The starting design is a nanobody (VHH) of 126 residues, modelled against a metal-binding protein from Pseudomonadota.

Target sequence: MGIFFESYQAKVCCLCGSGESLTGEHKIKASALRKIFGKDRMVIGNFDGESIVRPAQGPKSEAFHFTARMCSTCNGARTQAADREFDRFHALVSARLLKGEDPSSVFDLPQYEIGSEAYLNVFRYFSKLLCCHVAESSGPRPLDVSRFAIGAVDRNVVWLRIDADPTYQDFREAHGEHKYAAHGGLIVPVDSTTRRPTSFISSISLGAVRYRFWTNLLPISGEALRWFHRAFWDKCQAAHKDAVENPLSDKQKRRLGV

Starting design: QVQLVESGGGLVQAGGSLRLSCAASGRISINYVMGWFRQAPGKEREIVGAIPIINGETYYADSVRGRVTISRDYAQNTVYLQMNSLKPEDTAVYYCAAMEPWFADDYYKAEDYEYWGQGTQVTVSS

The two are predicted to dock like this:
Amino acid sequence: MGIFFESYQAKVCCLCGSGESLTGEHKIKASALRKIFGKDRMVIGNFDGESIVRPAQGPKSEAFHFTARMCSTCNGARTQAADREFDRFHALVSARLLKGEDPSSVFDLPQYEIGSEAYLNVFRYFSKLLCCHVAESSGPRPLDVSRFAIGAVDRNVVWLRIDADPTYQDFREAHGEHKYAAHGGLIVPVDSTTRRPTSFISSISLGAVRYRFWTNLLPISGEALRWFHRAFWDKCQAAHKDAVENPLSDKQKRRLGV
Amino acid sequence: QVQLVESGGGLVQAGGSLRLSCAASGRISINYVMGWFRQAPGKEREIVGAIPIINGETYYADSVRGRVTISRDYAQNTVYLQMNSLKPEDTAVYYCAAMEPWFADDYYKAEDYEYWGQGTQVTVSS
């Protein structure tokens, strides 16, 4: 069973593929996304020293809505525990960052022992966000990420780095501390030699905290995109080409942590 | 920062088994990948296997696949390498190592690992 992706259409749930009871209630604060990335979308290439990827498109959606839909079950019962856990997790992370501690030390707490329900729910939250970003970018649903996000399996394939958002000070002066939230677009690095997509990467910032999260694609998964999801493959290639032709400024690189 | 100390090496007859331990001093970040490497005399250091802390999905080099198992003990902050059906060509110094990968990092390469133990000698007699 070498199925890695399922085609996505706006008439199906981006987490489970169901066409039933679709909702638009998973909205992410689009104004915060624009603040982090300005008016650009971001795609970062492989860090083998040759690939630099840039925003492929500026922010052009007046609605600031994800085009991705979720069924009411996935937007509710299946992900509710993950949403609640993220709120608790973020409070603990924020307190550590405010004290000048390494925010990743939150995982030293007993409740976040690897494999615990709380640990899984933190990563399910980021897995859900990643699936929403892939769907919004017209990408196919990554089955290992989406099945984990809804609790169908307990195999986490998402990585997480936590640090201070470098642009937070400027935002706080302009807009107040507790209203700052941002979500990055989807970043899909490609290997410079094989041109295969290698990862799905995104980020969010909430207050002073930046979360960068990603999943790595097996080479065969990257090839599956070329053969079975060609429109998305071509989109990744075009974004890569644009980034090579329009390298990020030093300021943009610092903002993204690249 | 983490310090790594290997133990459990020694002399064993071909066909035998041996369990190496890597005790960590300091915090093992959830972002770490823990690796086992070996270096035979006159050869370059090569990966034996690796375990990402975040999910426990082990990797094994083809030369040892089916004969080794990597496991971890969260309570004792220790990673193990169980080696079975040992062959004389498994004779090497075995190293425990750790890295904090970024997206698309290749954790099969020794040069990407930041923290290293001092090594433990394994000698397999025929």
């Amino acid at each position: 069973m070498g199925i890695f992706f399922e085609s996505y259409q706006a008439k199906v749930c981006c987490l489970c593929g169901s066409g039933e009871s679709l909702t638009g209630e998973h909205k992410i604060k689009a104004s915060a996304l624009r603040k982090i990335f300005g008016k650009d979308r971001m795609v970062i290439g492989n860090f083998d020293g040759e690939s630099i990827v840039r925003p492929a498109q500026g922010p052009k959606s007046e609605a600031f809505h994800f085009t991705a839909r979720m069924c009411s079950t996935c937007n509710g019962a299946r992900t509710q525990a993950a949403d609640r856990e993220f709120d608790r997790f973020h409070a603990l992370v924020s307190a550590r960052l405010l004290k000048g501690e390494d925010p990743s030390s939150v995982f030293d707490l007993p409740q976040y022992e690897i494999g615990s329900e709380a640990y899984l729910n933190v990563f399910r939250y980021f897995s859900k966000l990643l699936c929403c970003h892939v769907a919004e970018s017209s990408g196919p649903r990554p089955l290992d990420v989406s099945r984990f996000a809804i609790g169908a399996v307990d195999r986490n394939v998402v990585w997480l780095r936590i640090d201070a958002d470098p642009t937070y000070q400027d935002f706080r002066e302009a807009h107040g501390e507790h209203k700052y939230a941002a979500h990055g677009g989807l970043i899909v690095p490609v290997d410079s030699t094989t041109r295969r997509p290698t990862s799905f990467i995104s980020s969010i910032s909430l207050g002073a905290v930046r979360y960068r999260f990603w999943t790595n694609l097996l080479p065969i998964s990257g090839e599956a995109l070329r053969w079975f999801h060609r429109a998305f493959w071509d989109k990744c290639q075009a974004a890569h080409k644009d980034a090579v032709e329009n390298p990020l400024s030093d300021k943009q690189k610092r903002r993204l942590g690249v | 920062q983490v310090q790594l100390v290997e133990s459990g090496g020694g002399l064993v007859q071909a066909g035998g088994s041996l369990r190496l331990s890597c005790a960590a001093s300091g915090r093992i970040s959830i972002n770490y990948v823990m690796g086992w490497f070996r270096q035979a005399p006159g050869k370059e250091r090569e990966i034996v296997g690796a375990i990402p802390i975040i999910n426990g999905e082990t990797y094994y080099a083809d030369s040892v696949r089916g004969r080794v198992t990597i496991s971890r003990d969260y309570a004792q902050n220790t990673v193990y390498l169980q080696m079975n059906s040992l062959k004389p060509e498994d004779t090497a110094v075995y190293y425990c190592a750790a890295m904090e990968p970024w997206f698309a990092d290749d954790y099969y390469k020794a040069e990407d690992y930041e923290y290293w133990g001092q090594g433990t000698q394994v000698t397999v007699s025929s």

All three binder CDR loops touch the target. CDR1 lies against helical residues, including target F107 and D108, and reaches the strand at L160. CDR2 gathers around target W159, and CDR3 lies across the strands bearing target R161, W214 and N216. Residues are numbered sequentially along each chain, not by an antibody scheme. Every structure and binding effect described here is a computed prediction, not a measurement.

Binder R27, in CDR1, forms salt bridges with target D102 and D108 and a hydrogen bond with target S104. What does R27→Y do?

Result: The predicted effect is negative. The tyrosine rests against target D102 and S105 and hydrogen-bonds to the target backbone at S104 and S105. These contacts probably cannot replace a positive charge beside acidic residues. The starting design remains the parent sequence, the best so far and the base for the next mutation.

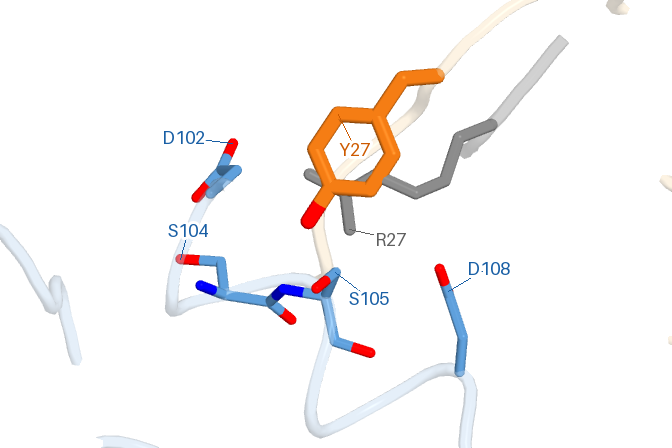
R27→Y beside target D102, S104, S105 and D108, with the old side chain gray, the new one orange and target residues blue. The close-ups each come from a single predicted structure, whose polar contacts are dashed; the discussion ignores those that don't recur across predictions.

In CDR3, binder W102 lies against target R161, R212 and W214. How does a design with W102→L fare?

Result: The modelled interaction gets weaker, and the mutation is dropped. Leucine keeps only W214 of those partners and adds a backbone hydrogen bond to target S199. Contacts shift elsewhere too, and binder E100 loses its backbone bond to target R161, so the cost may come from how the loop resettles.

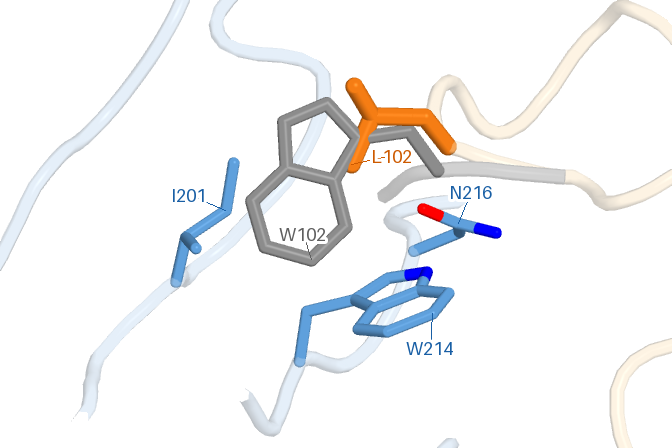
W102→L with target I201, W214 and N216, the old binder superimposed on the new pose.

Binder I54, in CDR2, touches target F123 and W159, and its backbone bonds to target Y119. What follows from I54→N?

Result: The predicted effect is negative, so isoleucine stays. Asparagine keeps the Y119 and W159 contacts and adds a hydrogen bond to the backbone of target V158, but loses F123. This aromatic patch seems to prefer a hydrophobic partner.

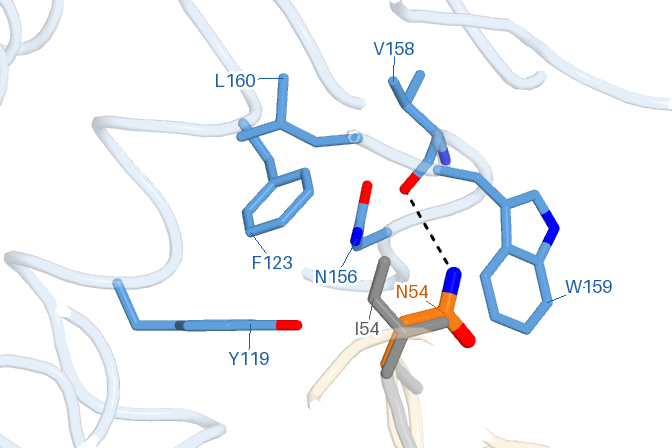
I54→N among target Y119, F123, N156, V158, W159 and L160.

Binder N31, in CDR1, hydrogen-bonds to the backbone of target L160. What happens with N31→V?

Result: The modelled interaction gets much weaker, and the parent sequence stands. This design cannot be placed reliably on the target, so its contacts are unknown. Valine's side chain cannot form hydrogen bonds, which suggests that the asparagine's link to the strand is an important anchor.

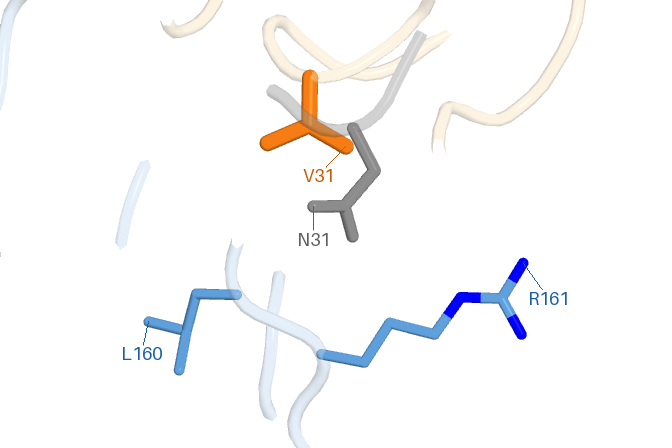
N31→V near target L160 and R161, the variant superimposed on the earlier design's pose.

The ring of binder F103, in CDR3, sits against target P189, I201 and W214. What is the effect of F103→T?

Result: The predicted effect is negative, and phenylalanine is retained. Threonine only grazes target T198 and N216, while binder E100 and P101 lose their backbone bonds to target R161. A short, polar side chain probably cannot cover this hydrophobic surface.

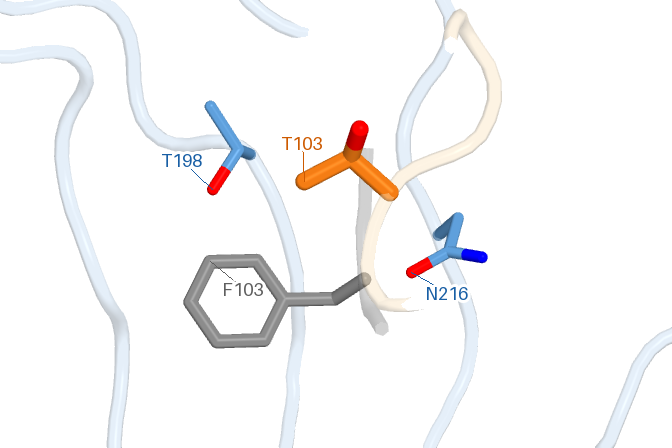
F103→T with target T198 and N216, the old binder overlaid on the new pose.

Binder N55, in CDR2, makes a hydrogen bond to the backbone of target N156. How does N55→V compare?

Result: This design has a weaker modelled interaction and is set aside. Valine contacts target V157 and W159, and the backbone of binder I54 picks up a bond to target N156. These gains apparently do not repay the loss of the asparagine's own hydrogen bond.

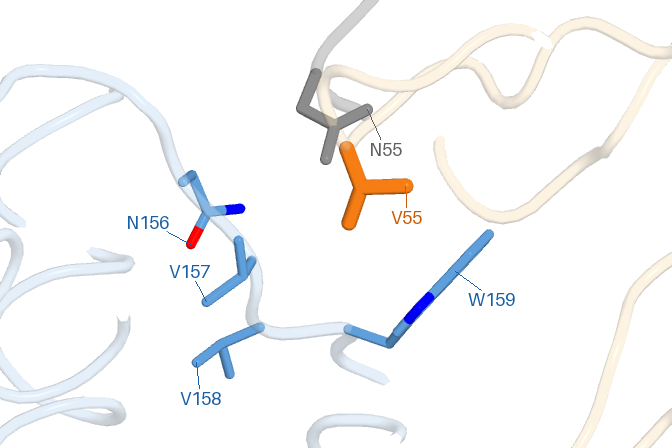
N55→V beside target N156, V157, V158 and W159.

Binder W102 still meets target R161, R212 and W214. What if W102→Y puts a different aromatic ring there?

Result: The modelled interaction weakens, leaving the parent sequence unchanged. Tyrosine touches only target R161. Binder E100 loses its backbone bond to that residue, and binder F103 loses contact with target P189. Like leucine, tyrosine may give up tryptophan's contacts while still being bulky enough to constrain the loop.

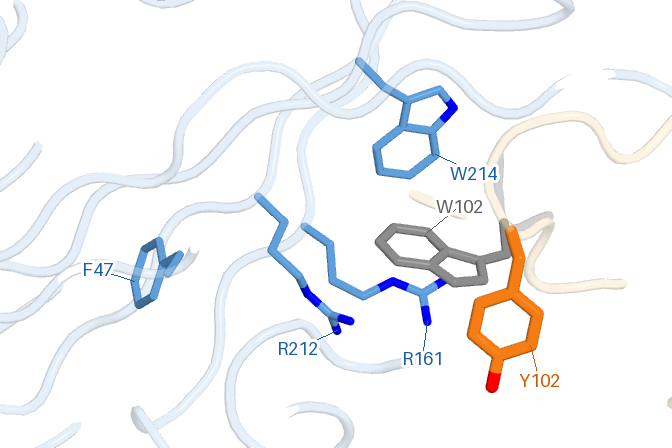
W102→Y with target F47, R161, R212 and W214.

Binder A104, in CDR3, bonds through its backbone to target N216. What does A104→I bring?

Result: The predicted effect is negative, so the mutation is not kept. Isoleucine finds no consistent contact with the target, and the backbone bond is gone. Its branched bulk probably holds the loop away from the strand.

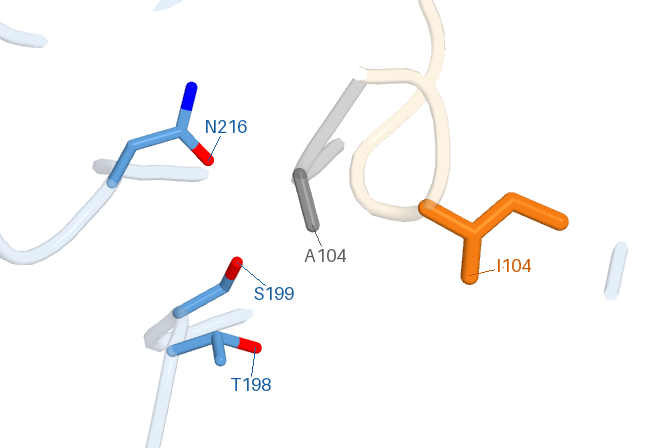
A104→I near target T198, S199 and N216.

Binder P101, in CDR3, rests on target W159 and makes a backbone bond to target R161. How does P101→I turn out?

Result: The modelled interaction gets stronger, and this design becomes the parent sequence. Isoleucine still touches target W159. Binder positions 100 and 101 lose their backbone bonds to target R161, but new ones join binder W102 to target W214 and N216, and binder A104 to target S199. Removing proline's ring may let the loop align with these strands while keeping a hydrophobic contact.

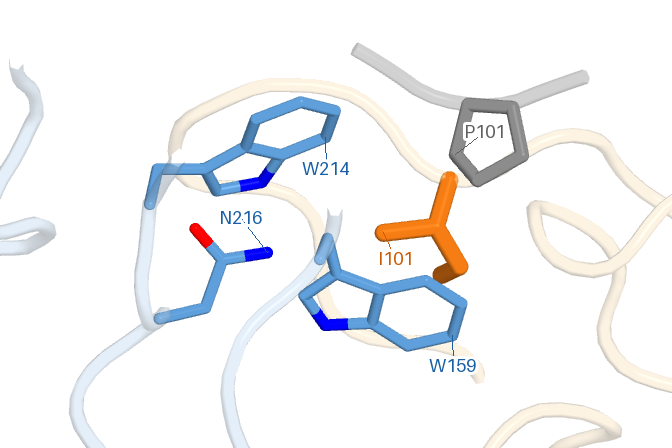
P101→I with target W159, W214 and N216.

Binder I101 now lies against target W159. What happens with I101→Q?

Result: The predicted effect is strongly negative, and isoleucine stays. Glutamine also reaches W159, but backbone bonds from binder W102 to target W214 and from binder D105 to target N216 disappear. A flexible, polar side chain may support the loop less well than a hydrophobic one.

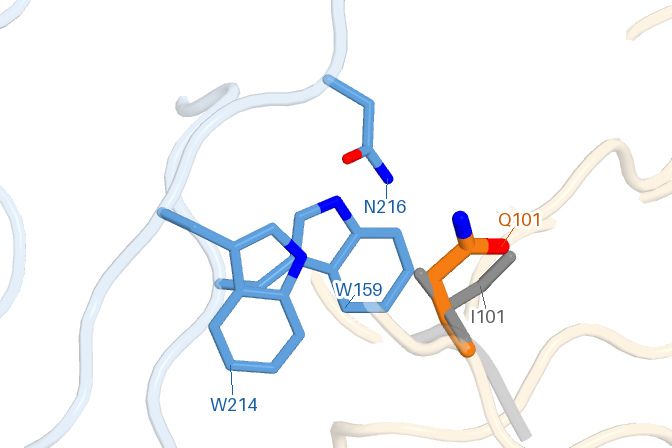
I101→Q with target W159, W214 and N216.

Further along CDR3, the backbone of binder D105 hydrogen-bonds to target N216. What does D105→P do?

Result: The modelled interaction becomes much weaker, so the design is discarded. Proline touches target N216 without bonding to it, and binder W102 also loses its bond to that residue. Proline lacks a backbone NH and restricts backbone angles, either of which could disrupt this network.

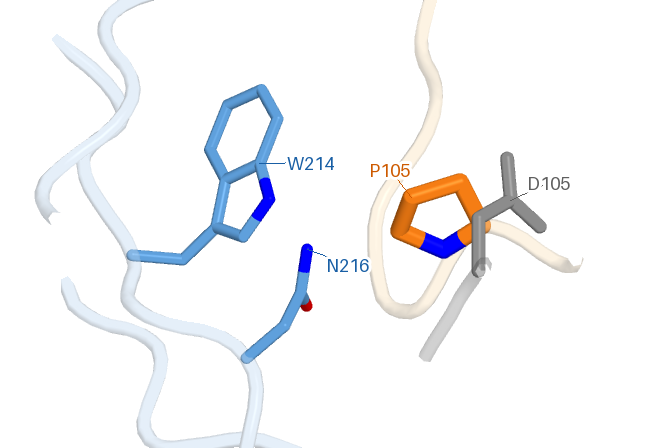
D105→P beside target W214 and N216.

In the current parent sequence, binder A104 makes backbone bonds to target S199 and N216. How does A104→V fare?

Result: The predicted effect is large and negative, and the mutation is dropped. Valine contacts target P189, but those bonds vanish, as do the ones from binder W102 to target W214 and N216. As with isoleucine here, a branched side chain seems to displace the backbone.

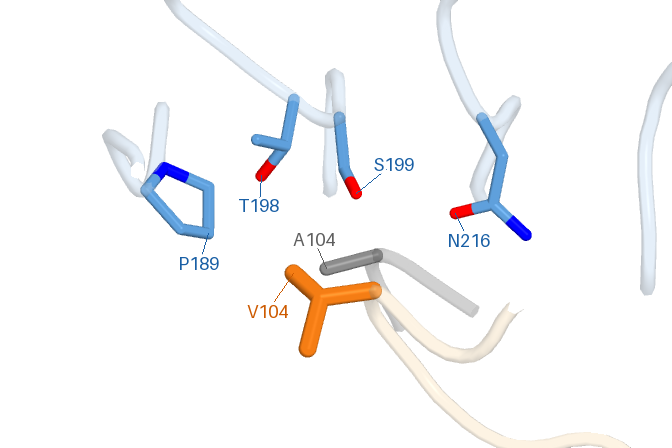
A104→V among target P189, T198, S199 and N216.

Binder W102 now leans on target R161, with its backbone bonded to target W214 and N216. What follows from W102→G?

Result: The predicted effect is positive, and G102 joins I101 in the parent sequence. Glycine keeps the backbone bonds, although binder positions 100 and 102 no longer pack against target R161 and binder A104 loses its bond to target S199. The contacts alone do not explain the gain. Glycine may allow the bonded conformation with less strain, a freedom leucine and tyrosine lack. Those were tested alongside binder P101, however, so the comparison is indirect.

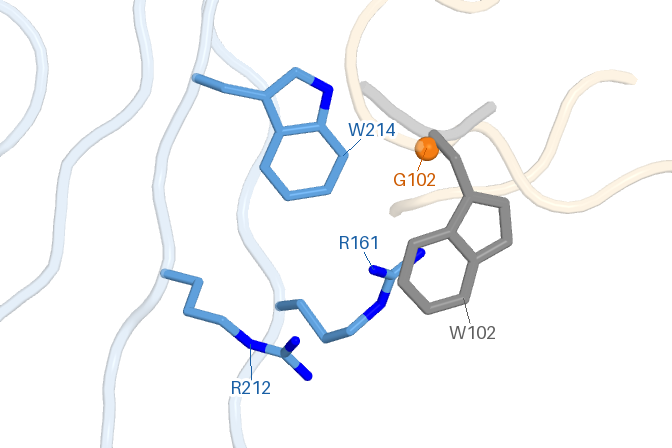
W102→G with target R161, R212 and W214.

Binder A104 now touches target T198 and retains its backbone bond to target N216. What is the effect of A104→G?

Result: The modelled interaction strengthens, and the mutation is carried forward. Glycine keeps the N216 bond and gives up the T198 contact. Together with the isoleucine and valine results, this suggests that a close, unhindered backbone matters more here than side-chain packing.

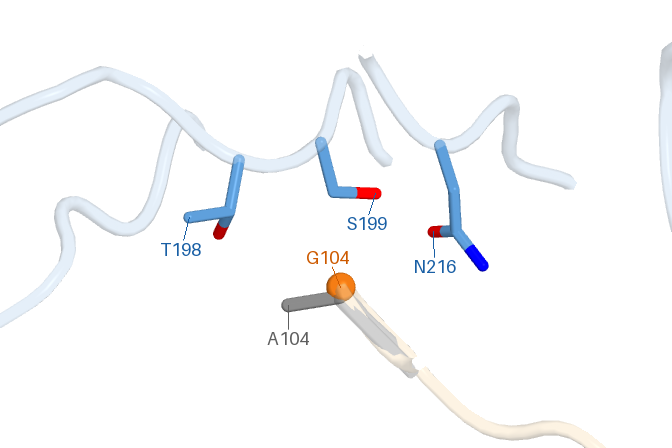
A104→G near target T198, S199 and N216.

The best design overall combines P101→I, W102→G and A104→G, all in CDR3. Its modelled interaction is much stronger than that of the starting design, and its interface is predicted with confidence.

Final design: QVQLVESGGGLVQAGGSLRLSCAASGRISINYVMGWFRQAPGKEREIVGAIPIINGETYYADSVRGRVTISRDYAQNTVYLQMNSLKPEDTAVYYCAAMEIGFGDDYYKAEDYEYWGQGTQVTVSS

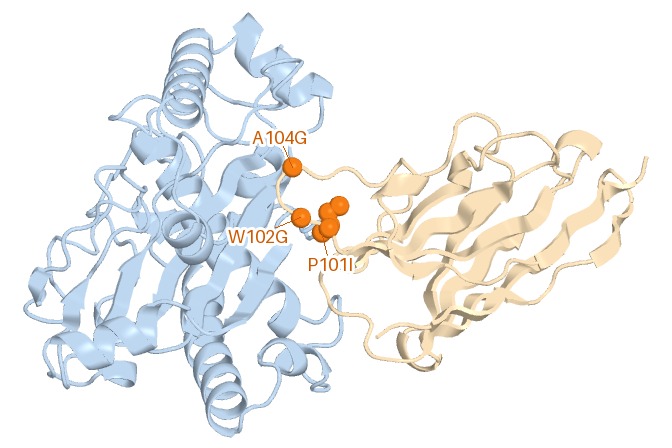
The whole final complex, with the target pale blue, the binder pale orange and the side chains that differ from the start shown as orange spheres.

Against this target, the predictions favor a CDR3 whose backbone can hydrogen-bond to target W214 and N216. Glycines at binder positions 102 and 104 suit that arrangement, alternating with hydrophobic side chains: isoleucine at 101 against target W159, and phenylalanine at 103 against target I201, W214 and V258.

In the other loops, they favor a positive charge at binder position 27 near target D108 and a hydrophobic residue at binder position 54 beside target W159. Asparagines at binder positions 31 and 55 supply hydrogen bonds to the target backbone.

The largest predicted penalties in the binder come from valine at 31 or 104, glutamine at 101 and proline at 105. Isoleucine at 104 and threonine at 103 are also disfavored, as are leucine and tyrosine at 102, at least next to P101. Above all, the predictions argue against mutations that cost the hydrogen bonds to target L160, W214 and N216, even when they add a packing contact.